# Shaping a minibinder against a DUF4347 domain

The starting design was a 64-residue minibinder with three helices, modelled against a DUF4347 domain-containing protein from Spirosoma.

Target sequence: MAMVHLYDNTPSTRFGIDNSVASGANARSEDRIKKPVINVNEMRQALDDLLRTNTSVEQLLIETHGGPGKIGIGVDVIDHTFVNSWFGDRGYERLFASSARILFNGCNVAEGANGWRFLEAFGTVFLKLNGGQVTGWTSGGSSNPFNGHVVHLWGDVRSVFFAPGGTILERFEQ

Starting design: MKFSPNFDKLPEKAKKGIEKFTKEFGSKNELSDEDFLIIFKYLQEEGLSDDEIIDSFDTLGEEI

Co-folded model of the target and the binder:
């Protein structure tokens, strides 16, 4: 049973600050399988590798840039309308253990109506076999300058819960 | 915006310092490095050690 940290490994600077995800990932991922990626094709390669090694995933942390109902990995942007086309019918639902958690740590991924649509689309592809939850923030996060870890000081958290077979059980906001 | 769910896990002193920051500067979608330095200072003023302050930032970044 594995904890996987998949993260955007592209260099990023915004507002004059090093905004790379990689430094934070190294600090908190000591007991996790690290999957650094620079685009959506590498994300699929990482998921394919987990399938090939018969990895059973308990938690997948997806740490990328984000926006309402979308994630960014390097130059690739994935919103709710493209989730199935990028990830569907590839067997990725077999990766996840019973009651698995998919967590988005990107800014604003769960914001608005499109935030709900994104969480639902992602869970429909990845959690349809064994169920679980998909979770994201309605607000932004920021890397602190002391250790690089992302801080979410304000905002709500949204989760969509799936039964085995892919039925949505609950949409929850806290 | 309201405080994140992880805020409730913080020690009382950390909550007070962050509440002071929020009252003074409001909630923001993103925090600058200077914002973090001000928060760090307010937590020190509440009596937290440097390690306790870093632990508070780690708590605020925990998976949900």
């Amino acid at each position: 049973m594995a904890m996987v940290h998949l993260y955007d490994n592209t260099p990023s600077t915004r507002f004059g600050i090093d905004n790379s995800v990689a430094s934070g990932a190294n600090a908190r991922s000591e007991d996790r399988i690290k999957k650094p990626v620079i685009n959506v094709n590498e994300m699929r390669q990482a998921l394919d590798d987990l399938l090939r090694t018969n990895t059973s995933v308990e938690q997948l942390l997806i740490e990328t840039h984000g926006g309402p109902g979308k994630i960014g990995i390097g130059v690739d942007v994935i919103d709710h309308t493209f989730v199935n086309s990028w990830f569907g019918d590839r067997g990725y639902e077999r990766l996840f253990a019973s009651s698995a958690r998919i967590l988005f740590n990107g800014c604003n991924v769960a914001e608005g109506a499109n935030g709900w649509r994104f969480l639902e689309a992602f869970g429909t592809v990845f959690l349809k076999l064994n169920g679980g939850q998909v979770t994201g923030w309605t607000s932004g996060g920021s890397s602190n300058p002391f250790n690089g870890h992302v801080v979410h000081l304000w905002g709500d958290v949204r989760s969509v819960f799936f039964a085995p077979g892919g039925t949505i059980l609950e949409r929850f906001e806290q | 915006m309201k405080f994140s769910p992880n805020f409730d896990k913080l020690p009382e002193k950390a909550k007070k310092g962050i509440e002071k920051f929020t009252k003074e500067f409001g909630s923001k979608n993103e925090l600058s490095d200077e914002d973090f330095l001000i928060i760090f200072k307010y937590l020190q003023e509440e009596g937290l050690s440097d390690d306790e302050i870093i632990d508070s930032f780690d708590t605020l970044g925990e998976e949900i």

The binder's helices gathered around target residues 142 to 154, covering P145, F146, V151, L153 and W154, while both ends of its chain lay near target W137. All structures and binding changes described here were computed from predicted interfaces, and none was measured. Each candidate was built from the best design so far and compared with it, and mutations were carried forward only where stated.

## Helix 2, helix 3 and the chain ends

The first candidate, D33S, shortened a helix 2 residue that rested on target P145. Its predicted effect on binding was neutral. Serine only grazed the proline, suggesting that this contact contributed little.

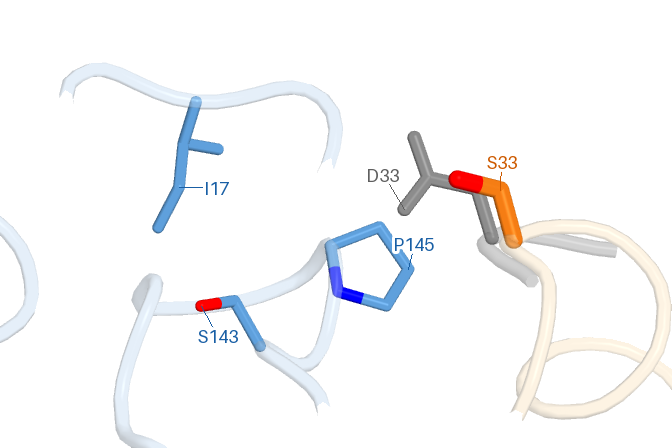
D33S near target I17, S143 and P145, with the old side chain in gray, the new one in orange and target residues in blue. In every panel, a dashed line is a polar contact in that particular model; the text goes by what most predictions agree on, which may be fewer bonds.

K2Q+I64E altered both ends of the binder. K2 had formed a salt bridge with target D156, while I64 lay against target T135, W137 and V157. Predicted affinity fell sharply, and no reliable pose emerged. Losing the charge pair or placing a carboxylate on a largely nonpolar patch could each have been responsible.

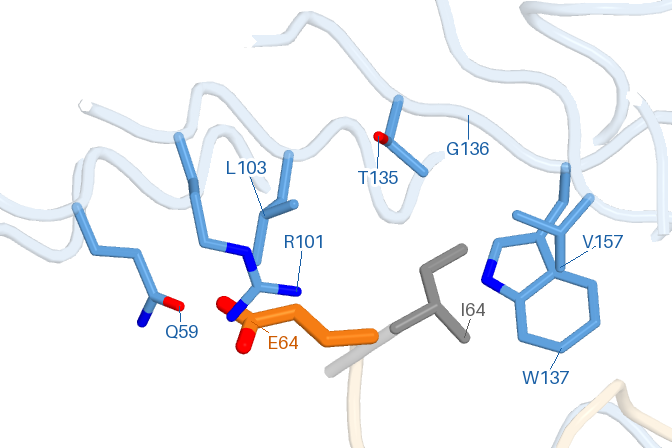
I64E, superimposed on the earlier design's pose, near target R101, T135, W137 and V157.

D33V+L60K changed the neighbor of target P145 and a helix 3 leucine that touched target V151 and L153. The prediction: a far worse binder, which could not be placed with confidence. Since other substitutions at position 33 were tolerated, the likelier cause was lysine's charge beside two hydrophobic side chains.

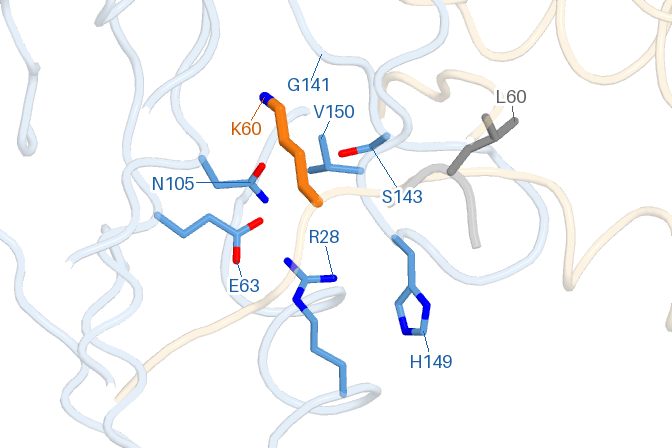
L60K, superimposed on the earlier design's pose, near the target's R28, E63, H149 and V150.

## The loops around target W154 and W137

F3K replaced a phenylalanine that leaned on target W154. With this mutation, affinity was expected to decrease. Lysine merely brushed the target, and binder T22 lost its hydrogen bond to W154, so the phenyl ring probably helped seat the tryptophan.

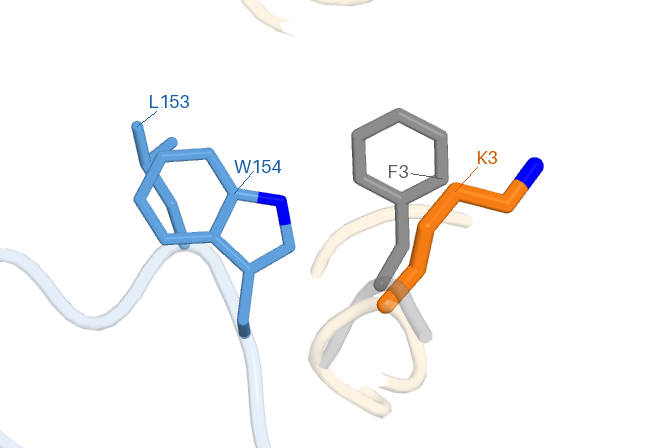
F3K beside target L153 and W154.

L31H changed a loop leucine that contacted target L153 and W154 and hydrogen-bonded through its backbone to target S142. The modelled grip loosened. Histidine made a hydrogen bond to W154, as did the backbone of binder K28, but the tryptophan lost its packing with binder F21 and its bond to T22. The new polar contacts apparently did not repay the disturbed packing.

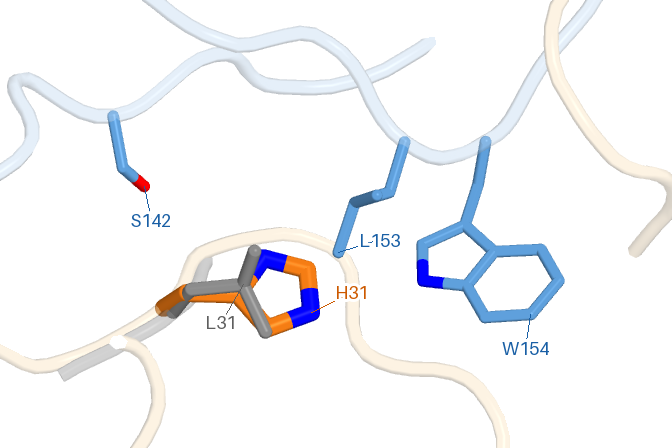
L31H among target S142, L153 and W154.

N6H altered a loop residue that only skimmed target W137. This variant was predicted to bind about as well as the best design so far. Histidine found no lasting contact, consistent with a peripheral position.

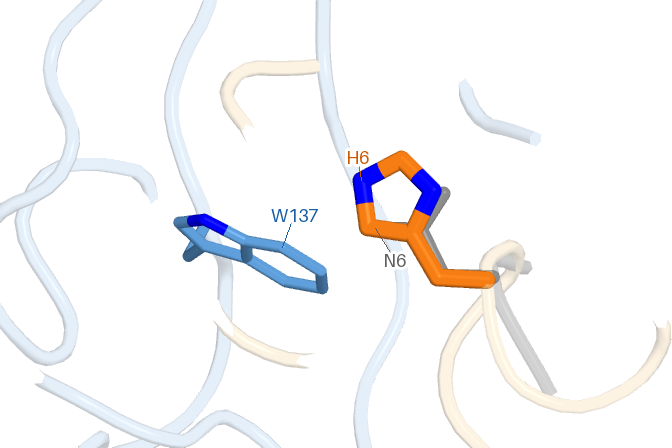
N6H near target W137.

## The C-terminal tail and the loop after helix 1

E63F replaced a tail glutamate that formed a salt bridge with target R32 and touched target L103. The computed effect on binding was favorable, and the mutation was carried forward. Phenylalanine spread across target L61, L103, F104, N105, T135 and W137, although binder I64 lost contact with W137 and V157. Covering this largely hydrophobic strand surface was probably worth more than the salt bridge.

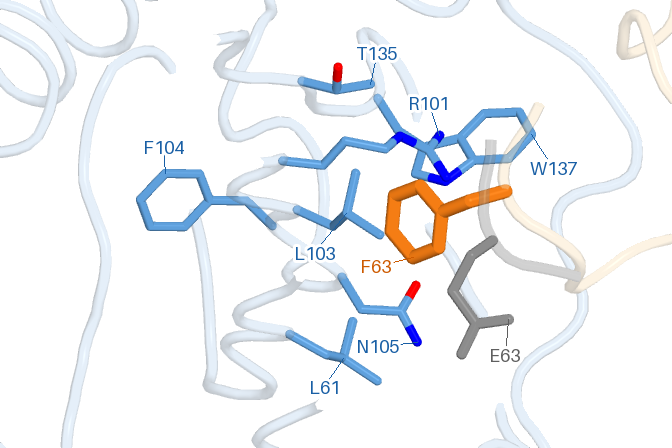
E63F among target L61, L103, F104, N105, T135 and W137.

N29L+L31N swapped two loop residues. N29 had hydrogen-bonded to target N108 and the backbone of G140, while L31 covered target L153 and W154. With the swap, predicted affinity fell steeply. Neither new residue kept steady contact, and binder F21 and S27 parted from W154. The loop seemed to need its polar and nonpolar groups in their original places.

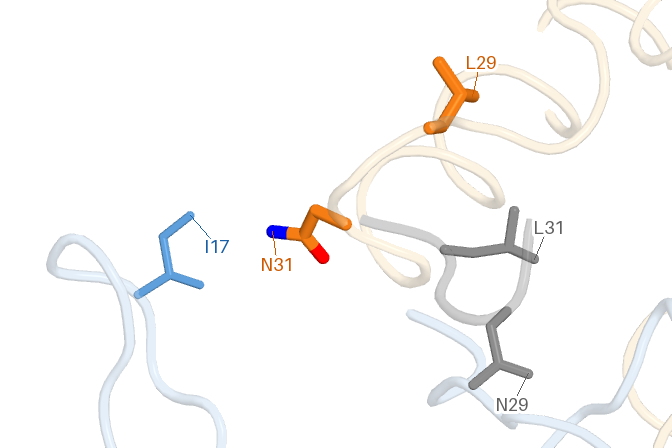
N29L+L31N near target I17, with the earlier binder superimposed on the new pose.

## The helices around target P145 and F146

I54W enlarged a helix 3 residue that lay against target F146. The modelled result: a worse binder. Tryptophan still touched F146, so the contacts did not explain the loss, although crowding was possible.

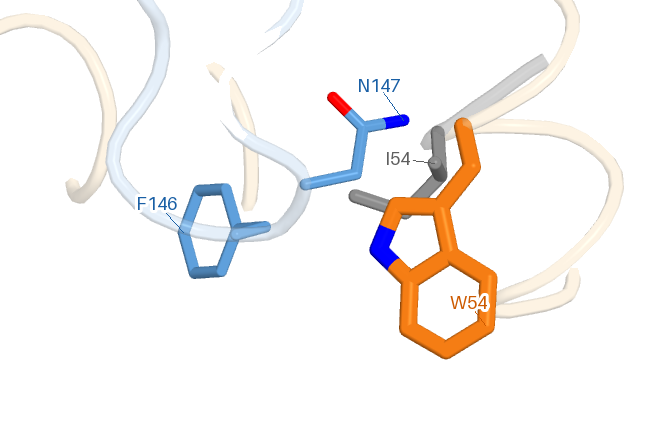
I54W beside target F146 and N147.

D33T removed the charge from the residue resting on target P145. Affinity was expected to stay put. Threonine kept the contact and binder K28 reached target W154, with no evident need for a charge at position 33.

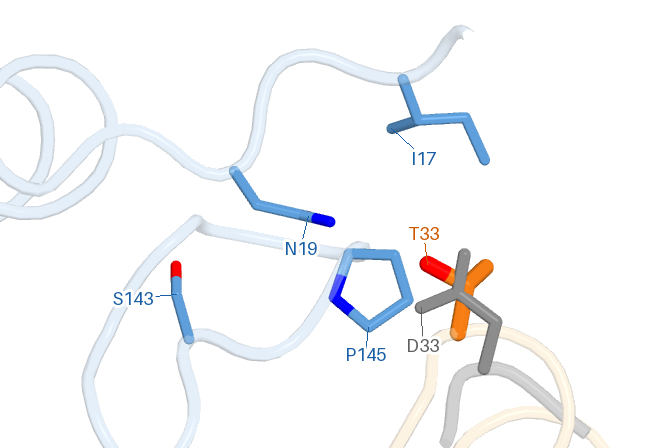
D33T near target I17, N19, S143 and P145.

F21I+F40W changed two phenylalanines, the first touching target W154 and the second target F146. The predicted grip weakened. W40 remained on F146, whereas I21 had no stable contact. The lost ring beside W154 was a plausible cause, but the two mutations were not tested separately.

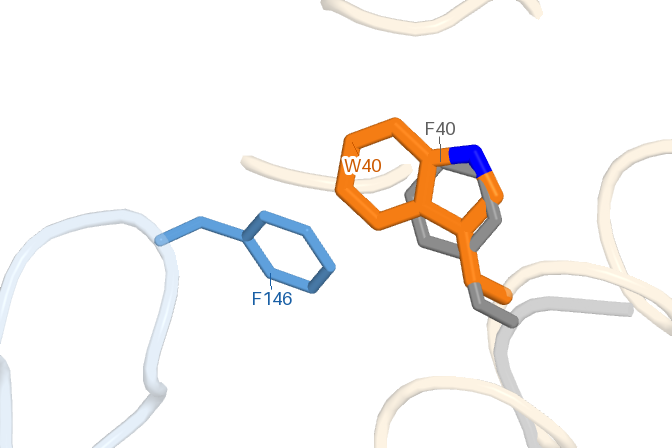
F40W beside target F146.

## The target's strand surface and the binder's central loop

N29L+F63D replaced the asparagine bonded to target N108 and G140, together with the ring covering the patch around target L103. This variant was predicted to bind far more weakly than the best design so far. L29 scarcely reached G140, and D63 paired with target R32 and Q59 while keeping only L103 from the patch. Both lost hydrogen bonds and lost burial may have contributed.

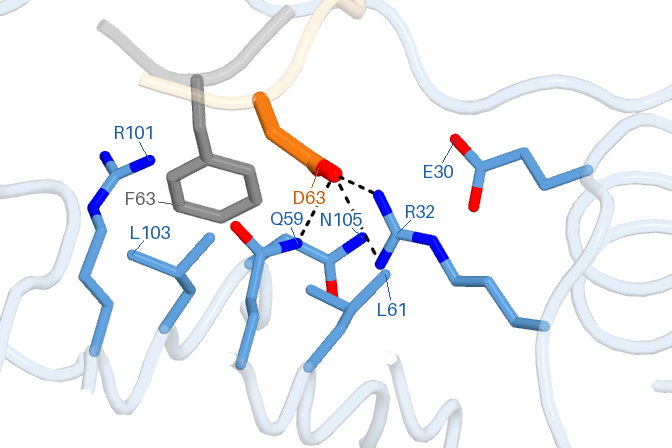
F63D near target R32, Q59, L61 and L103.

L31K+F63L changed the leucine on target L153 and W154 along with the same tail phenylalanine. The computed effect was strongly detrimental. K31 kept L153 but lost W154, and L63 reached only target L61 and L103. Both sites had less nonpolar coverage, although their shares of the loss were unknown.

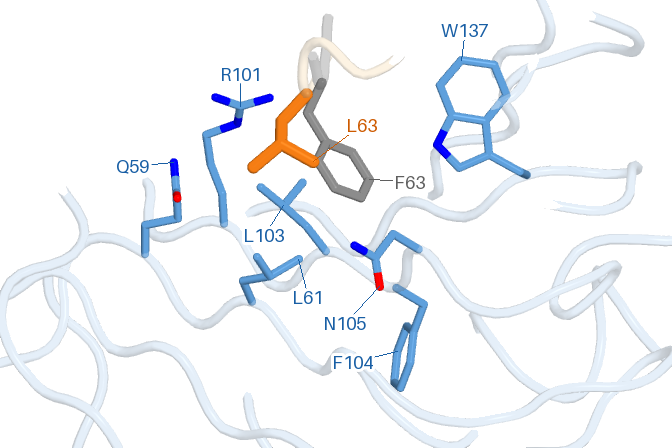
F63L near target L61, L103, F104 and W137.

## The helical faces

I54A trimmed the isoleucine that touched target F146. Through this mutation, predicted affinity fell. Alanine lost F146 and only grazed target N147. Taken with I54W, this suggested that a medium-sized hydrophobic side chain fitted best.

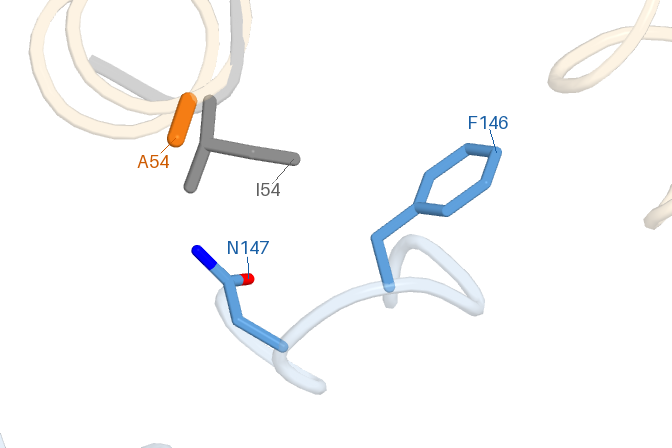
I54A beside target F146 and N147.

T59F placed a ring at a helix 3 position that had no consistent target contact. The prediction: essentially no change in binding. Phenylalanine did not engage the target either, so its hydrophobic surface presumably had nothing to cover.

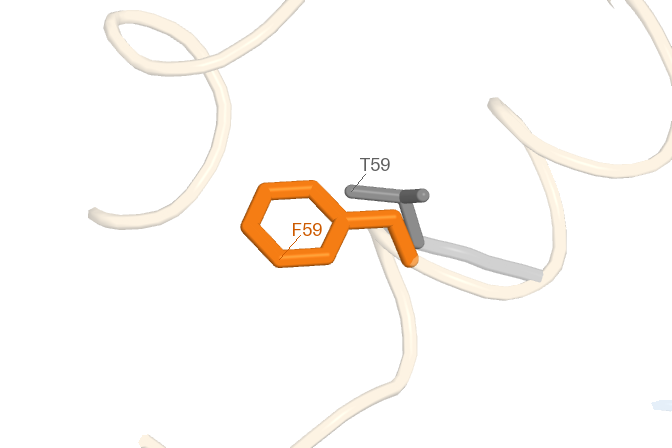
T59F, with no target residue close enough to be drawn.

I18L+D33N made two conservative changes, at a helix 1 residue touching target L153 and at the neighbor of target P145. Affinity was expected to increase, and both were carried forward. Each residue kept its partner, and binder F3 gained contact with L153. A better fit around that leucine was plausible, although this candidate alone could not assign the credit.

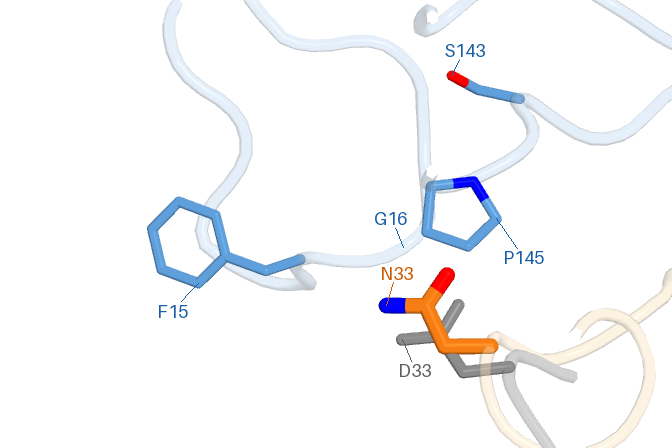
D33N near target F15, G16, S143 and P145.

## The tail and the edge of helix 2

I64P replaced the terminal isoleucine, which by now touched target V157 and Q174 and hydrogen-bonded through its backbone to target R101. The modelled grip tightened, and the mutation was kept. Proline preserved these contacts, while binder P5 gained packing on target W137. Because proline restricts the backbone, it may have steadied the tail.

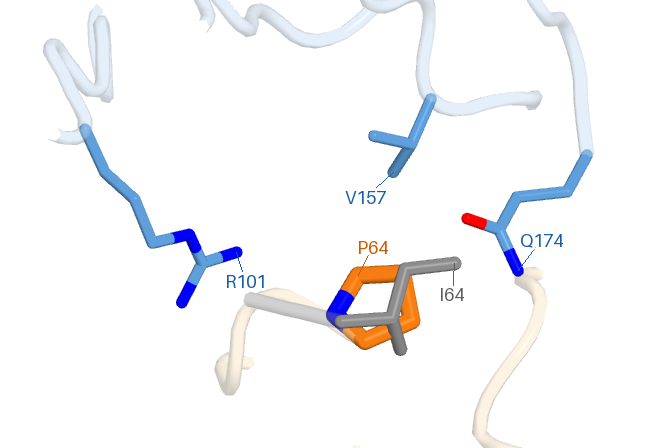
I64P beside target R101, V157 and Q174.

F63E restored the original glutamate in place of the ring lying across target L61, L103 and W137. The variant was predicted to be a weaker binder than the best design so far. The salt bridge to target R32 returned, but the residue's packing shrank to L61 and L103, again suggesting that broad coverage mattered more than charge pairing.

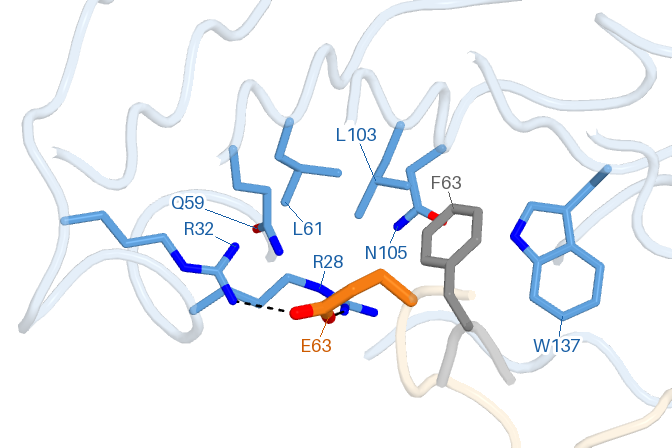
F63E near target R32, L61, L103 and W137.

N33D restored the aspartate where asparagine had rested on target P145. The predicted effect was neutral, and the contact persisted. This pointed to I18L as the likely source of the earlier gain from I18L+D33N.

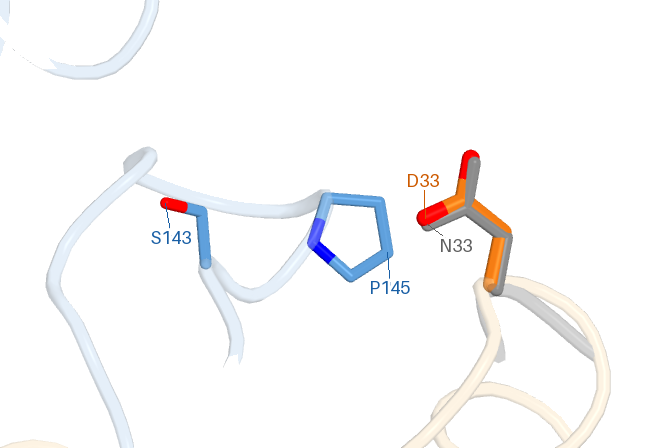
N33D beside target S143 and P145.

## The whole interface

The best design overall carried I18L+D33N+E63F+I64P. It had a confidently modelled interface and was predicted to bind far better than the starting design.

Final design: MKFSPNFDKLPEKAKKGLEKFTKEFGSKNELSNEDFLIIFKYLQEEGLSDDEIIDSFDTLGEFP

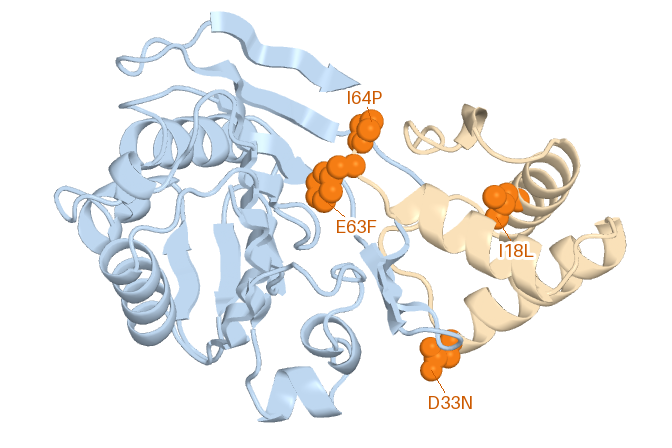
The final complex, with the target in pale blue, the binder in pale orange and the side chains that differ from the start as orange spheres.

The predictions favored hydrophobic coverage of three target patches. The strand surface around L103 and W137 preferred phenylalanine at binder position 63, followed by proline. Target L153 and W154 were enclosed by binder F3, L18, F21 and L31, with L60 alongside. Target F146 met binder L37, F40, I54 and F57, and position 54 preferred isoleucine to a much larger or smaller residue.

The favored design also kept binder K2 paired with target D156 and binder N29 bonded to target N108 and G140, although these, like F21, F40 and L60, were only mutated in combination. Binder positions 6, 33 and 59 tolerated the single substitutions tried. The predictions argued against putting charged or polar side chains on the hydrophobic patches, even when they offered a new hydrogen bond or salt bridge.